The nanobody covers a patch of a bacterial DUF2283 domain-containing protein made of beta strands, the loops between them and a bit of helix. Hydrophobic side chains share this surface with several acidic ones, and a histidine sits on the helix.

Target: MTDVTCDPEADAVHVRIGQGQIAKTQEAGPFIYDFDAEGRILGSEILSAKHVLAPGDWLAAPVPKAPRSDAAE

Starting nanobody: QVQLQESGGGLVQAGGSLRLSCAVSGSISSILKIDWYRQAPGKQRELVASLYRGGSTLYADSVKGRFTITRDNAKNTVYLQMNSLKPEDTAVYYCHAVQRDYDRPYALVEYWGQGTQVTVSS

Predicted starting complex, target first:
Amino acid sequence: MTDVTCDPEADAVHVRIGQGQIAKTQEAGPFIYDFDAEGRILGSEILSAKHVLAPGDWLAAPVPKAPRSDAAE
Amino acid sequence: QVQLQESGGGLVQAGGSLRLSCAVSGSISSILKIDWYRQAPGKQRELVASLYRGGSTLYADSVKGRFTITRDNAKNTVYLQMNSLKPEDTAVYYCHAVQRDYDRPYALVEYWGQGTQVTVSS
Repeated sequence: MTDVTCDPEADAVHVRIGQGQIAKTQEAGPFIYDFDAEGRILGSEILSAKHVLAPGDWLAAPVPKAPRSDAAE
Repeated sequence: QVQLQESGGGLVQAGGSLRLSCAVSGSISSILKIDWYRQAPGKQRELVASLYRGGSTLYADSVKGRFTITRDNAKNTVYLQMNSLKPEDTAVYYCHAVQRDYDRPYALVEYWGQGTQVTVSS
């Protein structure tokens, strides 16, 4: 399942595409690309989302499950 | 943990320049970007400029061409050079950092400085 989350405090969107352990990352401006050990893409973190992404459904994406949310939610 | 300390604010006449500094200490190796935000009285905090770890930058439209964000790696300090200042730039300026835990990459951690006042008189 493709999984999109939006962290409004960090102004970041995460798109999960594949499953596995991140072995390396590459960066291009606000985009971070995560790869497994075989060099296949696992997903992307998009920083500065309000400035980088055109408005769309990502604005309503679920907040990521963060350890800090366990006290209130 | 990351600590951020801003300095360099003050009073300046319109058209003048200031350079803000954000000294960064602590666990700096996983910081993904450092930003400057500002907040004027009675207004929401707004993004001014971002510096990504790879060296790319992003600026709010209201400051493009006037403000420049840079980094000095030897001093672990990020600067905001502010030129052609306007009274509308009057605000408290905050340094902000976003850090990634590579064991949990969708879990981002934010850090904020205490802020430094910039006042631009006409």

All structures and outcomes here are computed predictions, and none comes from an assay. Numbering runs sequentially along each chain, without an antibody scheme. Each mutant is built on the running best, initially the starting nanobody, and compared with it.

## Mutant 1: position 58

The edit is L to I at position 58 in CDR2, where the leucine rests against the target's helical H51. The mutant ranks worse and is dropped. It has no reliable pose from which to read contacts. Isoleucine is just as hydrophobic but branches nearer the backbone, so shape probably matters here.

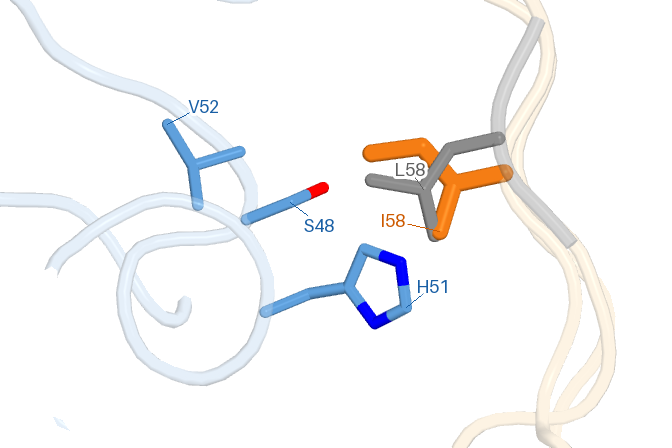
L to I at position 58 beside target S48, H51 and V52, with the old side chain gray, the new one orange and target residues blue. Here and below, any dashes link polar atoms that lie close in one sampled model; the text counts only contacts that most of the models share.

## Mutant 2: positions 52 and 106

This one combines Y to W at position 52 with Y to E at position 106. Y52, in CDR2, lies against target G29, P30 and L47 and hydrogen-bonds to S48, while Y106, in CDR3, touches target H14. The pair ranks worse and is set aside. Its placement is uncertain, and neither edit can be blamed individually.

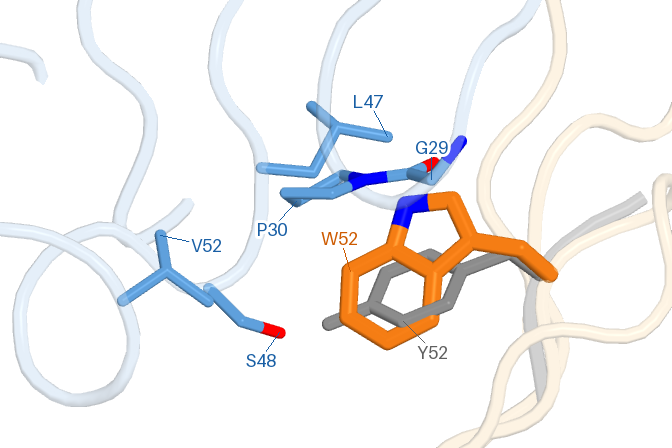
Y to W at position 52, with target G29, P30, L47, S48 and V52.

## Mutant 3: positions 52 and 103

Y to W at position 52, the residue over target G29, P30, L47 and S48, now comes with D to R at position 103, a CDR3 residue with no consistent target contact. Again the result ranks worse, and the starting nanobody stays. No dependable pose emerges. The tryptophan is common to both mutants, but neither tests it alone.

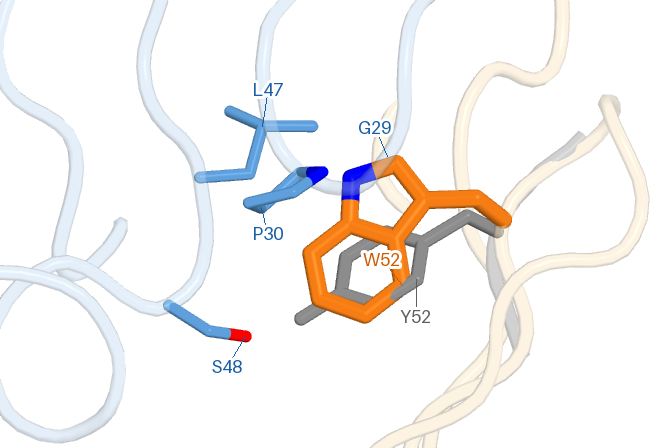
Y to W at position 52, with target G29, P30, L47 and S48.

## Mutant 4: positions 56 and 110

The edits are S to G at position 56 and E to P at position 110. S56, in CDR2, grazes target G29. E110, in CDR3, presses against target E9 and A10, putting two negative charges close together.

This mutant ranks better and becomes the running best. P110 only brushes E9, and G56 has no lasting contact, but the binder's G54 backbone now hydrogen-bonds to target E27, and both G54 and G55 bond to the backbone of target G29. Relief of charge repulsion and a more pliable CDR2 turn are both plausible reasons, and this pair cannot separate them.

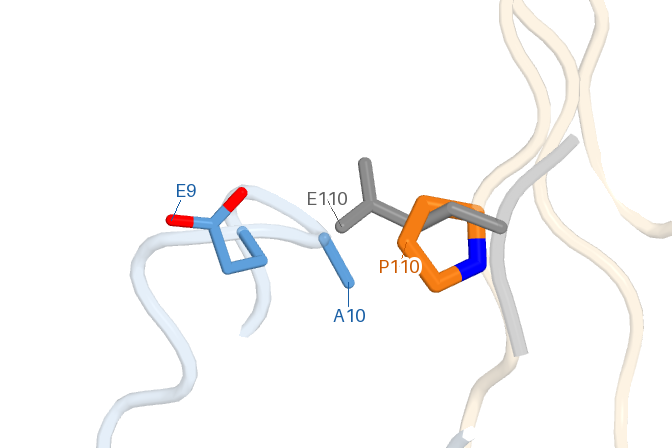
E to P at position 110, with target E9 and A10.

## Mutant 5: position 50

S to K at position 50 replaces a small CDR2 residue in slight contact with target S48. It ranks far worse and is discarded. The complex cannot be modelled with confidence, but a long, charged lysine may simply lack room where serine fits.

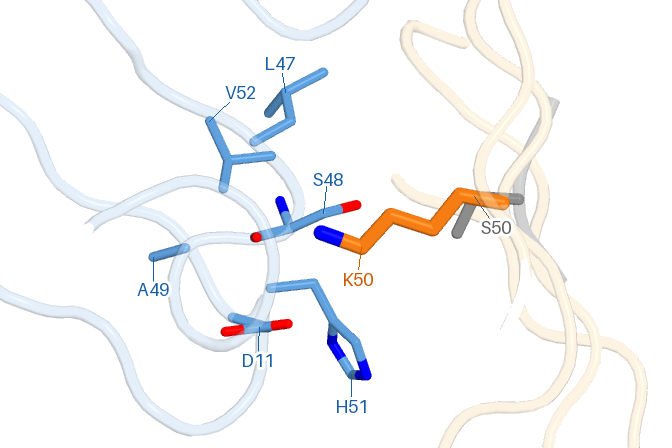
S to K at position 50, laid onto the earlier design's pose, with target D11, L47, S48, A49, H51 and V52.

## Mutant 6: position 109

V to I at position 109 enlarges a CDR3 residue that has no regular contact with the target. The ranking is about the same, so valine stays. The isoleucine just reaches target P67, apparently too lightly to matter.

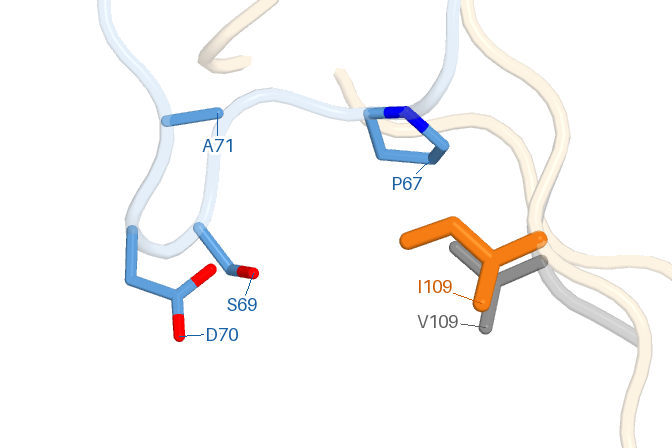
V to I at position 109, with target P67, S69, D70 and A71.

## Mutant 7: positions 58 and 110

Here L to A at position 58 shortens the side chain against target H51, and P to E at position 110 restores glutamate where proline skims target E9. Together they rank far worse, and neither is kept. There is no trustworthy pose. Lost packing on H51 and renewed repulsion from E9 could each contribute.

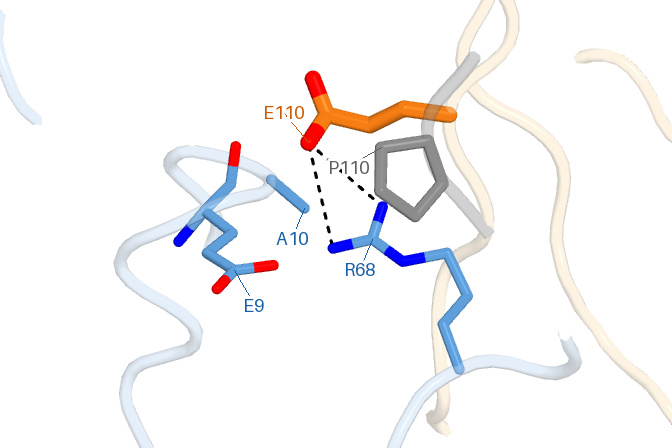
P to E at position 110, with target E9, A10 and R68.

## Mutant 8: position 102

The edit is Y to E at position 102, a CDR3 residue that stays mostly clear of the target. The mutant ranks about level with the running best and is not adopted. Glutamate makes no stable contact either, which likely explains why such a different side chain is tolerated.

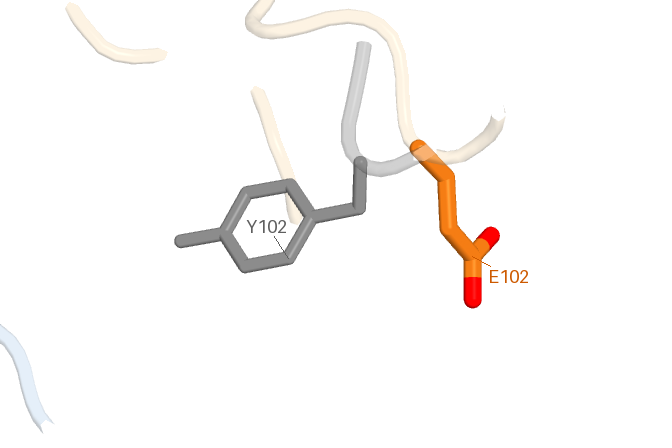
Y to E at position 102, with no target residue near enough to draw.

## Mutant 9: positions 32 and 101

L to E at position 32 is paired with D to G at position 101. The binder's L32, in CDR1, sits on the hydrophobic target residues I32 and L47, while D101, in CDR3, has no persistent contact.

The combination ranks worse and is dropped. E32 still touches I32, but loses L47 and brings its charge near target E27. The backbone bonds from binder G54 and G55 to target G29 disappear, as does binder L108's contact with target A10. An acid on a greasy patch beside another acid is the likelier cause, though the glycine may contribute.

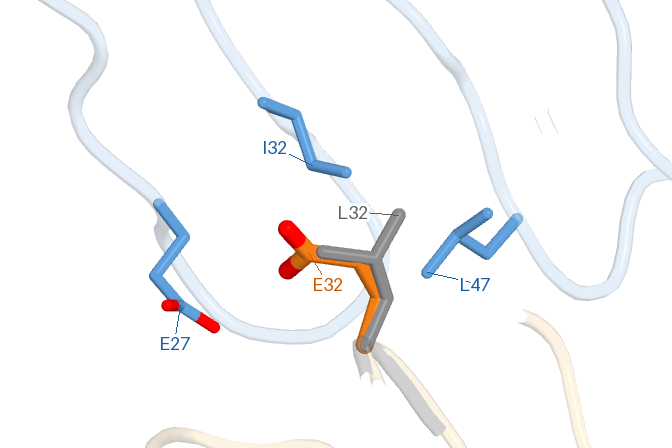
L to E at position 32, with target E27, I32 and L47.

## Mutant 10: positions 106 and 108

Both edits are in CDR3: Y to A at position 106, which contacts target H14 and I22, and L to I at position 108, which contacts target A10 and E45. The ranking hardly moves, and the running best stands. A106 only grazes H14 and E45, while I108 keeps the leucine's partners and adds target A12. Binder G54 loses its bond to target E27. Either these changes matter little or they offset each other.

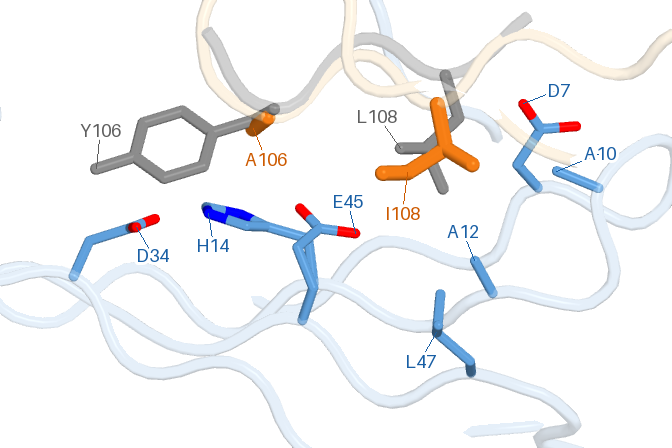
L to I at position 108 and Y to A at position 106, with target D7, A10, A12, H14, D34, E45 and L47.

## Mutant 11: position 52

Y to W at position 52 now appears alone. The tyrosine covers target G29, P30, L47 and S48, with a hydrogen bond to S48.

The mutant ranks better and takes over as the running best. Tryptophan keeps all those contacts. Elsewhere, binder H96 gains a hydrogen bond to the backbone of target E9, and binder G55 loses its bond to target G29. The broader ring may cover this patch more fully. Mutants 2 and 3 had other partner edits and lacked G56 and P110, and either difference could explain their results.

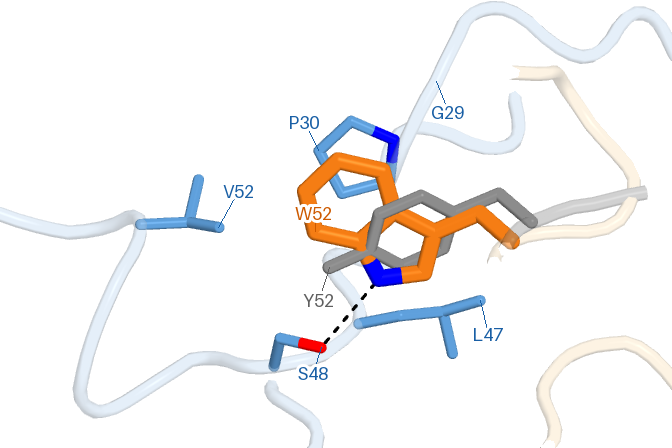
Y to W at position 52, with target G29, P30, L47, S48 and V52.

## Mutant 12: positions 58 and 102

L to T at position 58 changes the residue against target H51, and Y to E at position 102 changes one without a steady partner. This ranks far worse and is discarded, with no credible pose. Since the edit at 102 made little difference alone on an earlier design, suspicion falls on threonine, which is shorter and more polar than leucine.

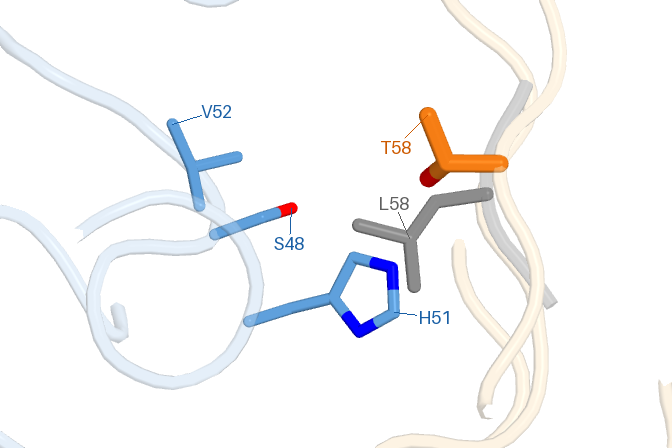
L to T at position 58, with target S48, H51 and V52.

## Mutant 13: position 52

W to T at position 52 removes the ring that spans target G29, P30 and L47 and bonds to S48. The mutant ranks far worse, so tryptophan stays. Its pose is unresolved, but threonine presumably cannot cover the area that either aromatic residue does, even though it can hydrogen-bond.

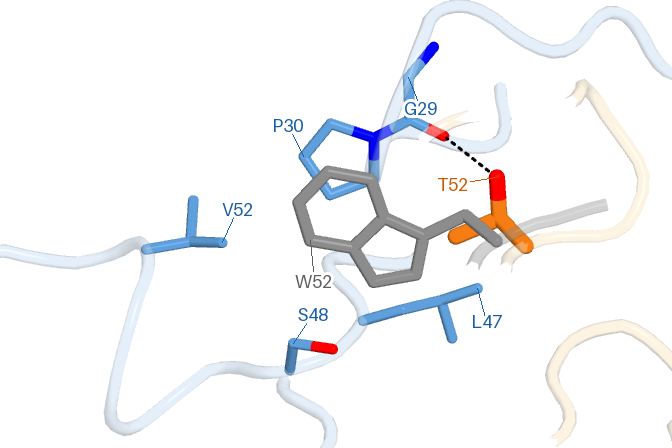
W to T at position 52, with target G29, P30, L47, S48 and V52.

## Mutant 14: position 104

R to K at position 104 keeps the positive charge of a CDR3 residue that leans on target P67. With the ranking essentially unchanged, arginine is retained. Lysine meets P67 only lightly, suggesting that this contact contributes little.

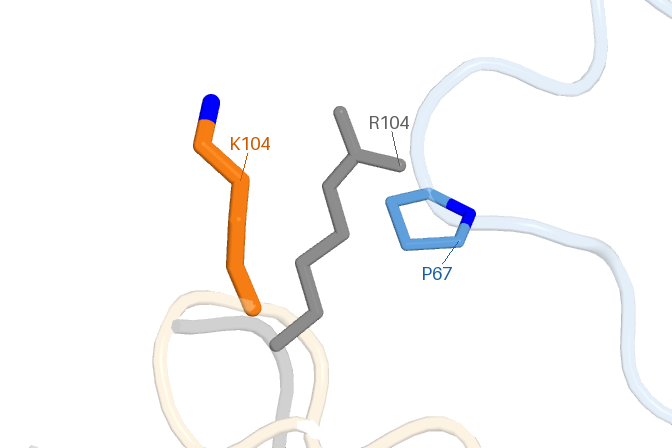
R to K at position 104, with target P67.

## Mutant 15: position 53

The edit is R to N at position 53 in CDR2, where arginine forms a salt bridge with target E27. It ranks about the same and is not carried forward. Asparagine hydrogen-bonds to E27 instead, so a neutral donor seems to serve about as well as a charge.

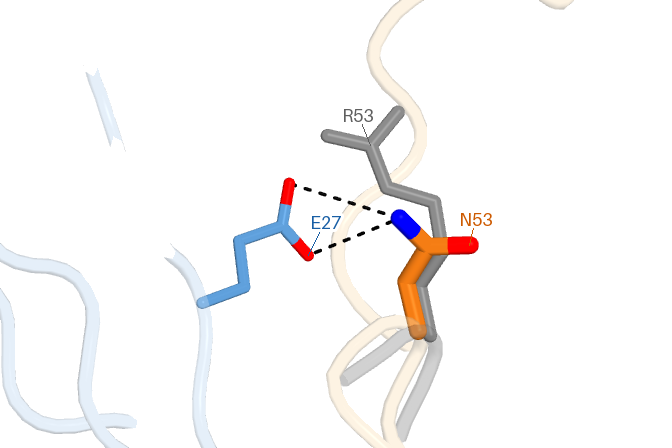
R to N at position 53, with target E27.

## Mutant 16: position 105

P to S at position 105 replaces a CDR3 proline that rests on target I22. This ranks better and becomes the running best. Serine has no steady contact, and binder R104 and Y106 lose their contacts with target P67 and H14, respectively. The contacts don't explain the gain, though removing proline might let the loop settle more comfortably.

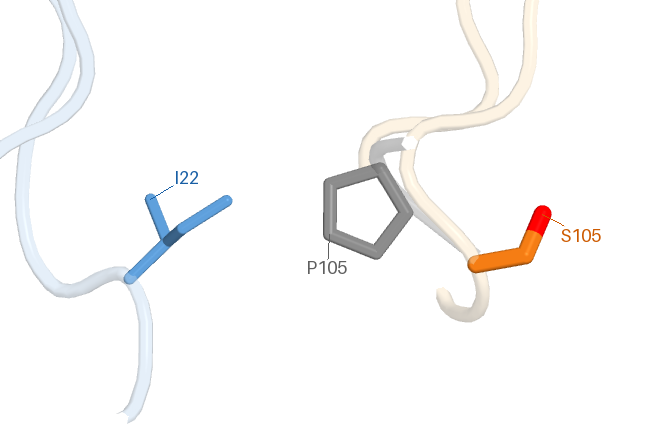
P to S at position 105, with target I22.

## Mutant 17: positions 32 and 33

The CDR1 edits are L to G at position 32, which lies on target I32 and L47, and K to Q at position 33, which also touches target L47.

The mutant ranks far worse and is not kept. G32 loses I32 and scarcely reaches L47. Q33 holds on to L47 and hydrogen-bonds to the side chain and backbone of target S48. Binder R53, R100 and P110 gain packing on target E27, I32 and A10, respectively, while binder H96 loses its bond to target E9. The new contacts probably cannot make up for the missing leucine, although neither edit is isolated.

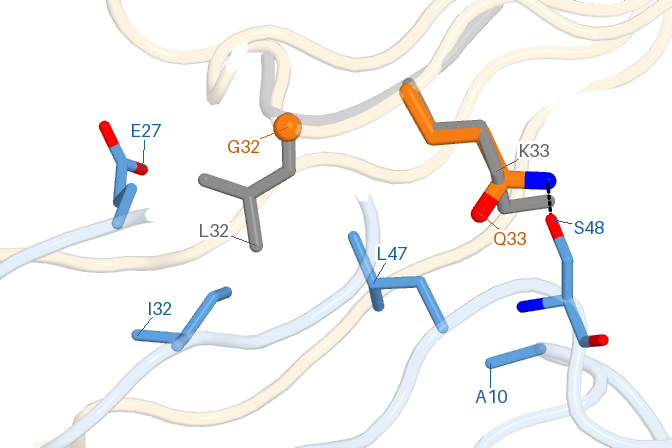
K to Q at position 33 and L to G at position 32, with target A10, E27, I32, L47 and S48.

## What this target wants

The best design overall is mutant 16, carrying W52, G56, S105 and P110. It ranks far better than the start, and its predicted interface is moderately confident.

Final nanobody: QVQLQESGGGLVQAGGSLRLSCAVSGSISSILKIDWYRQAPGKQRELVASLWRGGGTLYADSVKGRFTITRDNAKNTVYLQMNSLKPEDTAVYYCHAVQRDYDRSYALVPYWGQGTQVTVSS

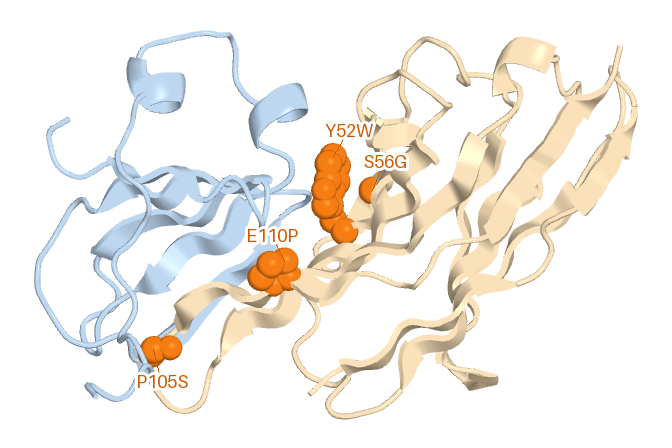
The whole final complex, with the target pale blue, the binder pale orange and side chains that differ from the start as orange spheres.

The predictions favor a large aromatic at binder position 52, with tryptophan best in this setting, covering target G29, P30, L47, S48 and V52 and bonding to S48. They favor leucine at 58 against target H51, since every mutant replacing it ranks worse. Leucine also looks preferable at 32, over target I32 and L47, though that evidence comes from paired edits.

Around these, binder position 53 suits a hydrogen-bond donor for target E27, and 108 accepts leucine or, in a paired edit, isoleucine by target A10 and E45. Glycine at 56 and proline at 110 are favored as a pair, and serine is favored over proline at 105. Binder R100's salt bridge to target D34 and the framework L47's contact with target H51 are present in both the starting and final designs, but are untested. Binder positions 102, 104 and 109 tolerate the single edits tried.

The predictions argue against a small residue at binder position 52, a long charged one at 50 and stripping the side chain from 32. Acids at 32 or 110, which land beside target E27 and E9, also look best avoided.